# Mutating a minibinder against a DUF192 domain-containing protein

The target was a DUF192 domain-containing protein from Rhodobacterales.

Target sequence: MNILGRKIRRRWFAASALIAAGVIWAASSAFSNEIVRIKTENGIRTITVEVADEFEEQRIGLMHRTALPDQSGMIFTYPTPVSTAFWMKNTLIPLDMIWISETGRIVGITANARPLSLTPRPSPSPVIAVLEISGGASEELGIQVGDLVVEIPGVELPTN

Starting minibinder: MSEEVSRYFERFKRLFNELIEVAMPEEVDKEKWKRVLKELIETGKRLKELDPKTTLSYRVKEDGFYVKLTVPAFGQSFILFFY

Here is the predicted structure of the unmutated complex.
Amino acid sequence: MNILGRKIRRRWFAASALIAAGVIWAASSAFSNEIVRIKTENGIRTITVEVADEFEEQRIGLMHRTALPDQSGMIFTYPTPVSTAFWMKNTLIPLDMIWISETGRIVGITANARPLSLTPRPSPSPVIAVLEISGGASEELGIQVGDLVVEIPGVELPTN
Amino acid sequence: MSEEVSRYFERFKRLFNELIEVAMPEEVDKEKWKRVLKELIETGKRLKELDPKTTLSYRVKEDGFYVKLTVPAFGQSFILFFY
């Protein structure tokens, strides 16, 4: 019997330390050690991420968080390029939304999305991933439209 | 690729963008976004009928919705989580 690897294995790893369903969610968040790497004009940036690649993970996102650690965020990943829109429902901190194409190219940055705003923020074009980090952090880290993301958990990017 | 599949795909994209526009914050006419969402879902069902590899899932709630369409023929998906 085959178990679907990345989601099931990661979720099972977190669950093996914890028992309750609510604790599974919190433990999954607490034990994330995945990274995103972005090539900028001023060098490579490494962002520690929680991965949202399932229905409830993507629906909840960063709702109810009161802070993010420095150079940390959430990466939303998709099996095929997606057209979508994000909102800030129940999101208590400002966020930058970094829209990443299937080639790993940053195609847009929605900077400083306002906490609790229900205004939909659409992807500028189909994306394979969306990186959410603290509002203002993309500017602080020198991350720009056109930069190349070279590593995303669970996403195959063109080599080089 | 079928011209008919392409026409319904383009119609779906138009309705998807319209839904995003009418699902804007607290001043939203709930009857309008529900009507646009219904047309979007019907268009997605037609796409699924014409191209069986297309998948559609959705959930409609009193004050929100979820919709996902995956169209392998165009290598694209459409997703909204607004509930």

All structures and binding outcomes here were predicted by computer, and none was measured.

(1) The first trial made Y66→R + G75→Q + I79→R in the binder. Y66 had rested on target F55, G75 had grazed target T80 and P81, and I79 had packed against target Y78 and V82. One would expect this variant to bind far more weakly than the starting design, and it was dropped. R79 kept its backbone hydrogen bonds to target S83 and T84 and added a bond to Q58, but binder F81 lost contact with Q58. Two arginines probably suited this largely hydrophobic patch poorly.

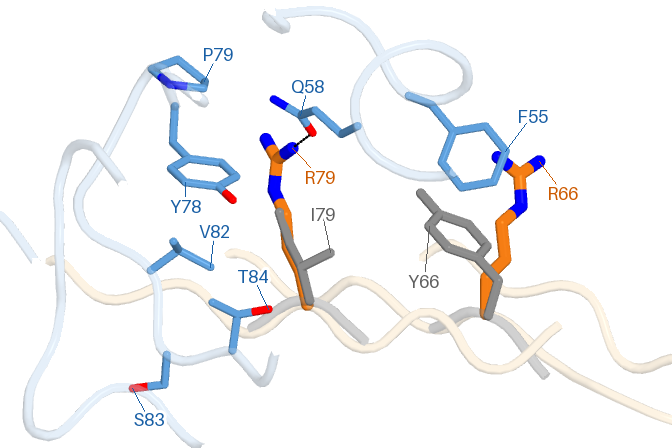
I79→R and Y66→R near target F55, Q58, Y78 and V82, with old side chains gray, new ones orange and target residues blue. Here and below, any dashes link polar atoms that lie close in one sampled model; a bond that most other predictions lack is treated as absent in the text.

(2) Next came I20→Y + Y66→W. Binder I20, on the first helix, had lain against target A85 and P120, and Y66 against F55. Set beside the starting design, the variant was predicted to bind far more weakly. W66 still met F55, but Y20 traded A85 for target P122, and binder F82 lost P120. The tyrosine may have been too bulky for the helix to seat properly.

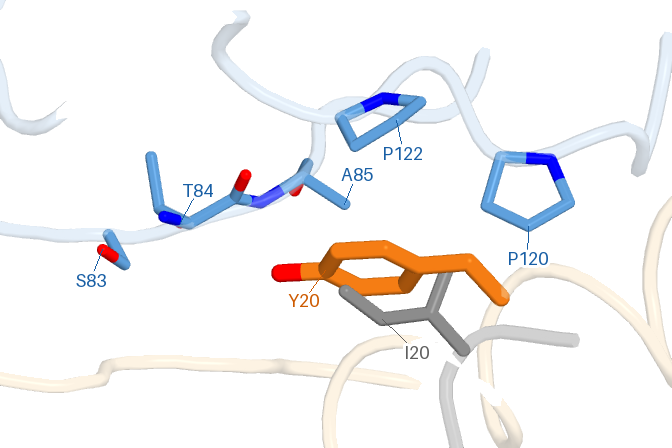
I20→Y beside target A85, P120 and P122.

(3) This trial combined F16→H + I20→P + M24→F + E26→N. Binder F16 had covered target S83 and T84, I20 had met A85 and P120, and M24 had met T119 and P120; E26 had no lasting contact. Predicted affinity fell sharply from that of the starting design. H16 hydrogen-bonded to the S83 backbone but lost T84, P20 kept only P120, and F24 moved to target W87. Proline in a helix was an obvious suspect, though it was not tested alone.

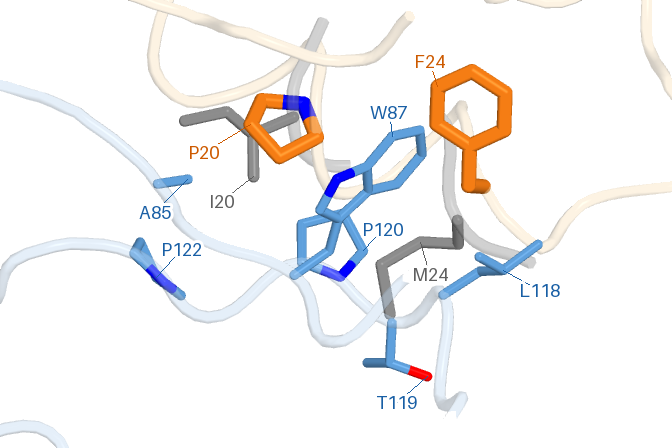
M24→F and I20→P near target A85, W87, T119 and P120.

(4) The mutations were E26→Y + Y66→W + G75→K. Of the old residues, only Y66, on target F55, had made firm contact. One would expect this variant to bind more tightly than the start, and it became the best design so far. The contacts did not explain the gain: W66 stayed on F55, Y26 found no steady partner, and K75 only brushed target T80 and P81. Still, the presence of W66 here pointed toward Y20 as the trouble in trial 2.

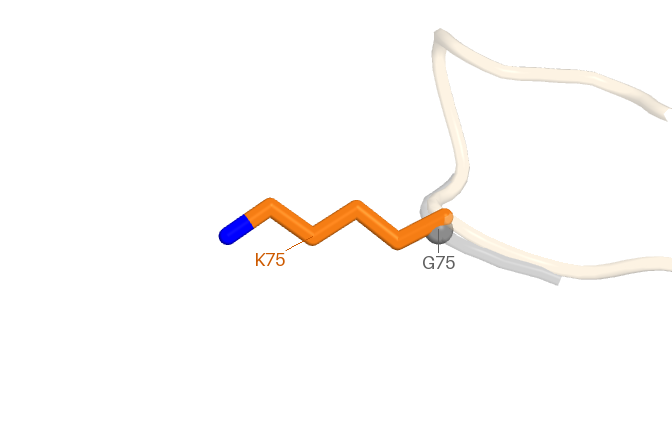
G75→K, with no target residue close enough to be drawn.

(5) P25→N + S77→N was made on this new background. Binder P25 had skimmed target L118, while S77 had hydrogen-bonded to target T80 and paired backbones with P81 and S83. Against the best design so far, the variant came out far weaker in predicted binding. N77 kept the T80 and S83 bonds but no longer met P81 backbone to backbone, and binder Q76 lost its bond to S83. Disturbed strand pairing or a loop loosened without its proline could have been responsible.

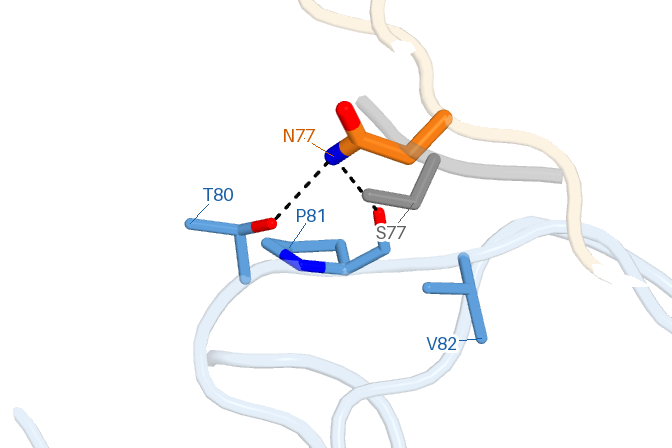
S77→N beside target T80, P81 and V82.

(6) The next trial made F16→L + K75→M + Y83→E. Binder F16 had packed against target S83 and T84, K75 had brushed T80 and P81, and the binder's terminal Y83 had leaned on target R59. Computed affinity fell far below that of the best design so far. E83 formed a salt bridge with R59 and a backbone hydrogen bond to target K89, but L16 scarcely reached S83. Losing the aromatic ring at 16 probably outweighed those gains.

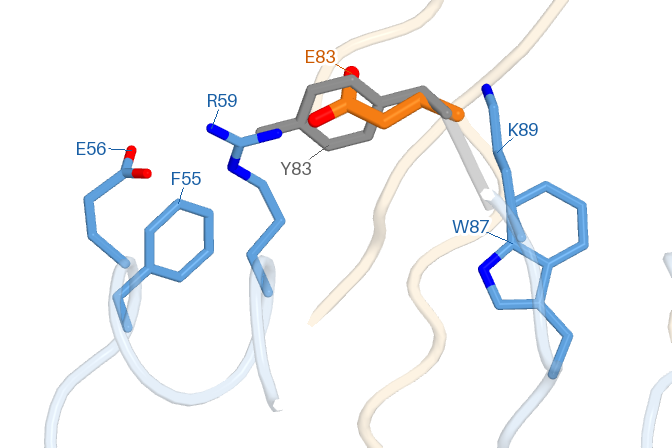
Y83→E near target R59 and K89.

(7) Y26→E + Q76→L replaced a binder loop residue with no steady contact and a glutamine hydrogen-bonded to target S83. One would expect about as tight binding as with the best design so far, which stayed in place. L76 lay against target P81, V82 and P126, so hydrophobic packing may have compensated for the lost hydrogen bond.

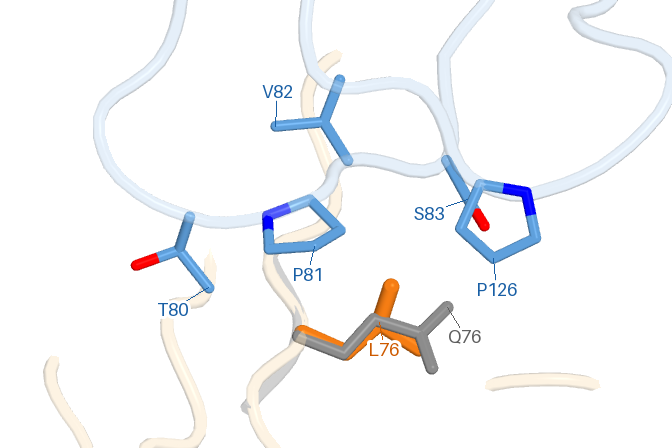
Q76→L among target P81, V82, S83 and P126.

(8) Then came I79→T + Y83→I. The side chain of binder I79 had touched target Y78 and V82, and Y83 had touched R59. The variant and the best design so far were predicted to bind about equally, and neither mutation was kept. Those side-chain contacts disappeared, but T79 retained its backbone bonds to target S83 and T84, and I83 gained one to K89. The backbone at 79 seemed to matter more than its packing.

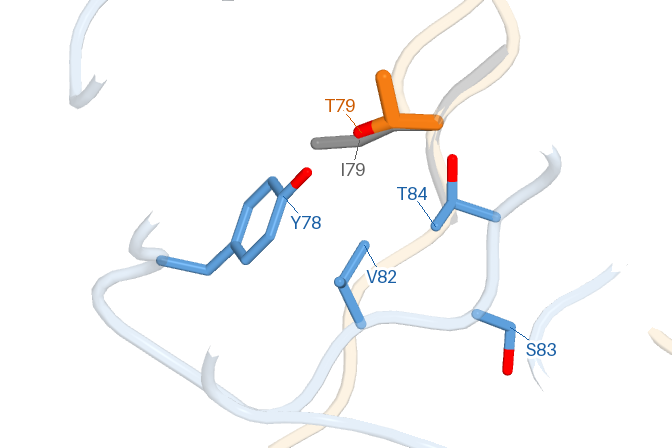
I79→T beside target Y78, V82, S83 and T84.

(9) This trial made P25→S + S77→D + I79→L + F82→D. Binder P25 had skimmed target L118, S77 and I79 had bonded along target T80 to T84, and F82 had covered A85, W87 and P120. Modelled affinity dropped steeply relative to the best design so far. The binder shifted, D77 lacked the hydrogen bond to T80, L79 turned to target F55, and D82 kept only W87. Stripping water from two new carboxylates may have been costly.

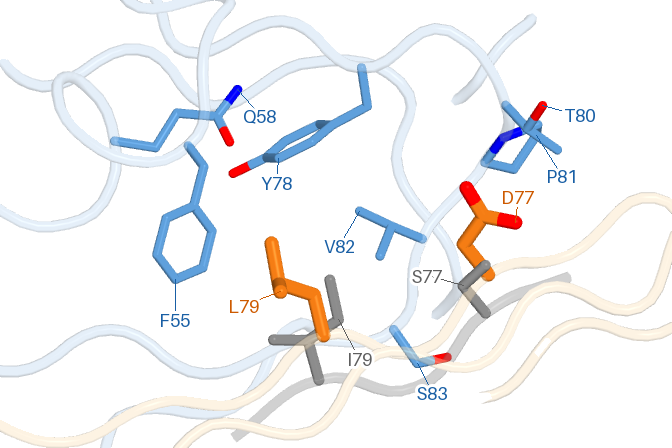
I79→L and S77→D near target F55, Y78, T80 and V82.

(10) F82→Y + Y83→F swapped the binder's last two residues, the first on target A85, W87 and P120, the second on R59. One would expect binding much like that of the best design so far, which was retained. Y82 touched only W87, while F83 stayed on R59 and added a backbone bond to target K89. The tail appeared to tolerate either ring.

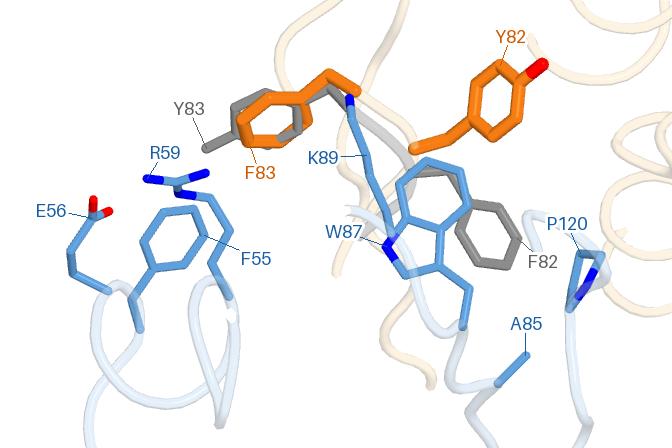
Y83→F and F82→Y near target R59, W87 and K89.

(11) The mutations were M24→K + Y83→D. Binder M24 had lain on target T119 and P120, and Y83 on R59. Versus the trial 4 design, the variant was predicted to bind tighter, and it became the best design so far. D83 made a salt bridge with R59 and a backbone bond to target K89, whereas K24 had no steady contact. An acid plausibly suited these basic neighbours, although it was not isolated, and the same bridge had not rescued trial 6.

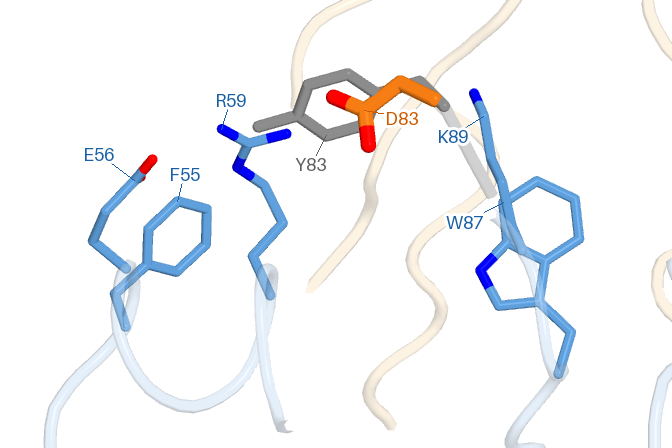
Y83→D near target R59 and K89.

(12) On that design came Y26→E + Q76→R + F82→N. By now binder Y26 rested on target L118, Q76 bonded to S83, and F82 touched only W87. Predicted affinity stayed about level, and the mutations were not carried forward. E26 lost L118, R76 kept the S83 bond and reached target P126, and N82 still met W87. Small gains and losses may have cancelled.

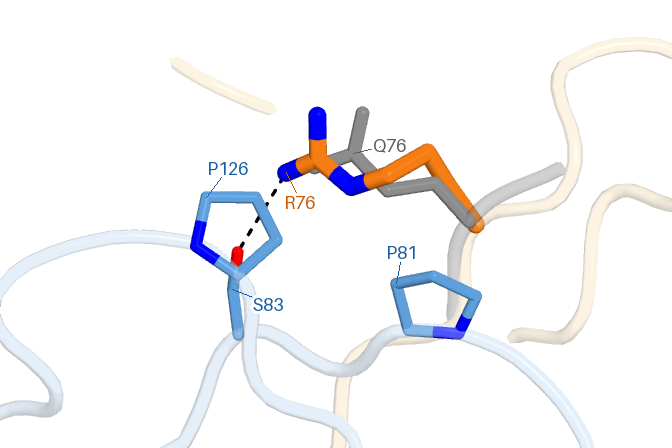
Q76→R beside target P81, S83 and P126.

(13) K75→I + S77→F + F78→L altered the binder's third strand. K75 had brushed target T80 and P81, S77 had bonded to T80, P81 and S83, and F78 had rested on S83. One would expect far weaker binding than with the best design so far. The variant could not be placed reliably on the target, so no contacts could be read. A phenylalanine at 77 may have left the paired backbones no room to meet.

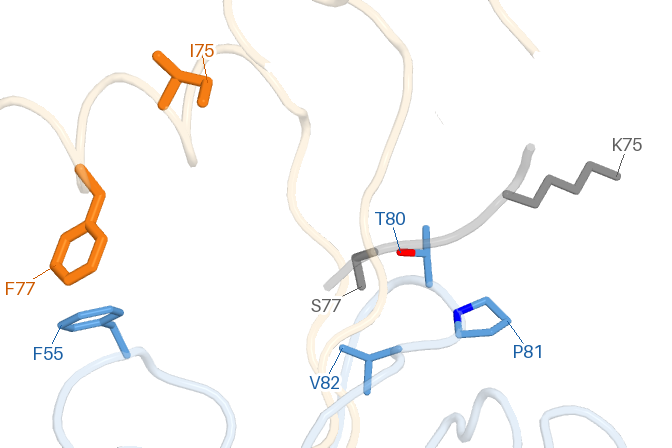
S77→F and K75→I, laid onto the earlier design's pose, near target T80, P81 and V82.

(14) This trial combined V5→F + A23→L + Y26→E + Q76→R. Binder V5 had no steady contact, A23 had grazed target P120, Y26 had touched L118, and Q76 had bonded to S83. Against the trial 11 design, the variant was computed to bind tighter and became the best design so far. L23 packed against P120, R76 added target P126, and binder K24 engaged T119, although D83 lost its salt bridge. Since the mutations at 26 and 76 had brought no net gain in trial 12, better filling by L23 was a plausible cause. An indirect effect of F5, which had no steady target partner, remained possible.

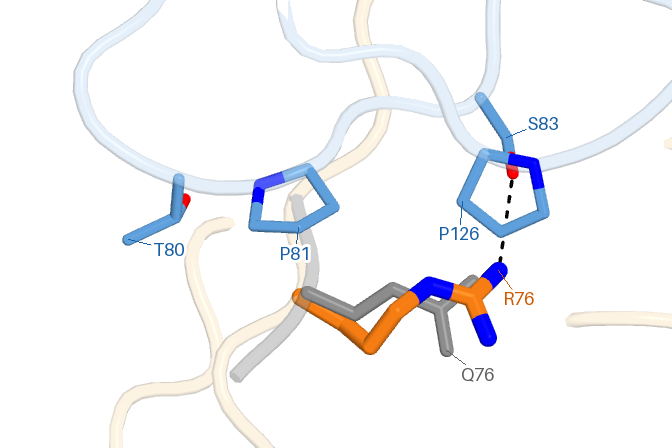
Q76→R near target T80, P81, S83 and P126.

(15) Next was F16→N + I20→L + R76→Y + F78→Y. Binder F16, R76 and F78 had all met target S83, while I20 had spanned A85, P120 and P122. Predicted affinity fell far below that of the best design so far. N16 lost steady contact, L20 lost A85, and Y76 and Y78 lay on S83 without hydrogen-bonding to it. Binder S77 also lost its bonds to target P81. As in trials 3 and 6, removing F16 probably cost the helix an anchor.

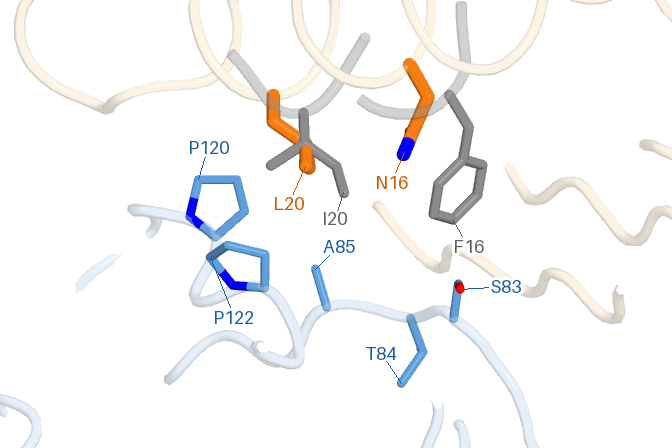
I20→L and F16→N near target S83, T84, A85 and P120.

(16) The mutations were W66→F + K75→G + S77→T + D83→L. Binder W66 had covered target F55, and K75 by now packed against T80 and P81 and formed a salt bridge with E102. Binder S77 had bonded to target T80, P81 and S83, and D83 to K89. One would expect weaker binding than with the best design so far, which was kept. F66, T77 and L83 preserved most contacts, but G75 gave up the bridge and nearly all the packing, perhaps explaining the decline.

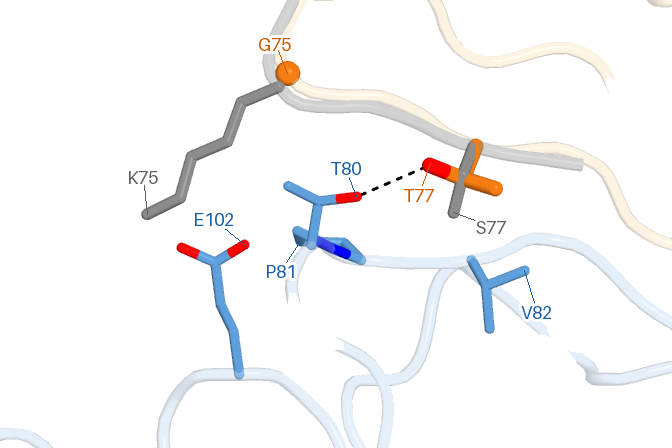
S77→T and K75→G near target T80, P81, V82 and E102.

The best design overall came from trial 14 and was predicted to bind far more tightly than the start. It carried V5→F + A23→L + M24→K + Y66→W + G75→K + Q76→R + Y83→D, with position 26 back to glutamate.

Final sequence: MSEEFSRYFERFKRLFNELIEVLKPEEVDKEKWKRVLKELIETGKRLKELDPKTTLSYRVKEDGFWVKLTVPAFKRSFILFFD

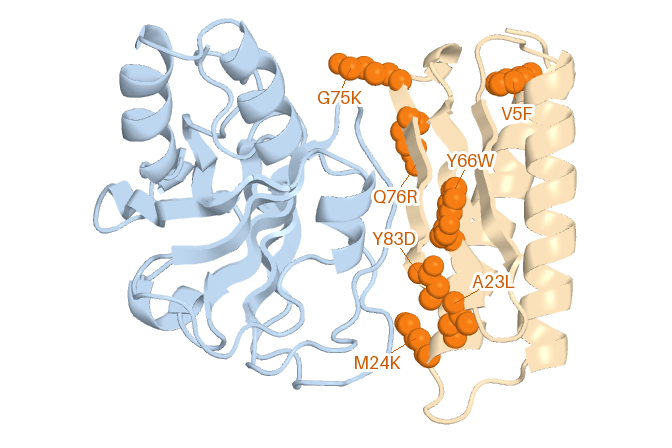
The whole final complex, with the target pale blue, the binder pale orange and side chains that differ from the start as orange spheres.

The predictions favored a binder strand paired through positions 77 and 79 with the backbone of target P81 and S83, with a small serine at 77 bonding to target T80. Beside it, they favored a hydrophobic helix face: F16 on target S83 and T84, I20 on A85, P120 and P122, and L23 on P120. Binder aromatics at 66 and 81 covered target F55. At the edges, the best design placed K75 near target E102, R76 on S83 and P126, and D83 near R59 and K89, though binder positions 76, 82 and 83 accepted varied side chains.

The predictions disfavored every variant that replaced binder F16, I20 or S77, as well as the one with arginines at 66 and 79. Those mutations always came with others, so the cost of each remained an inference. New salt bridges or hydrogen bonds did not rescue the variants that disturbed this core.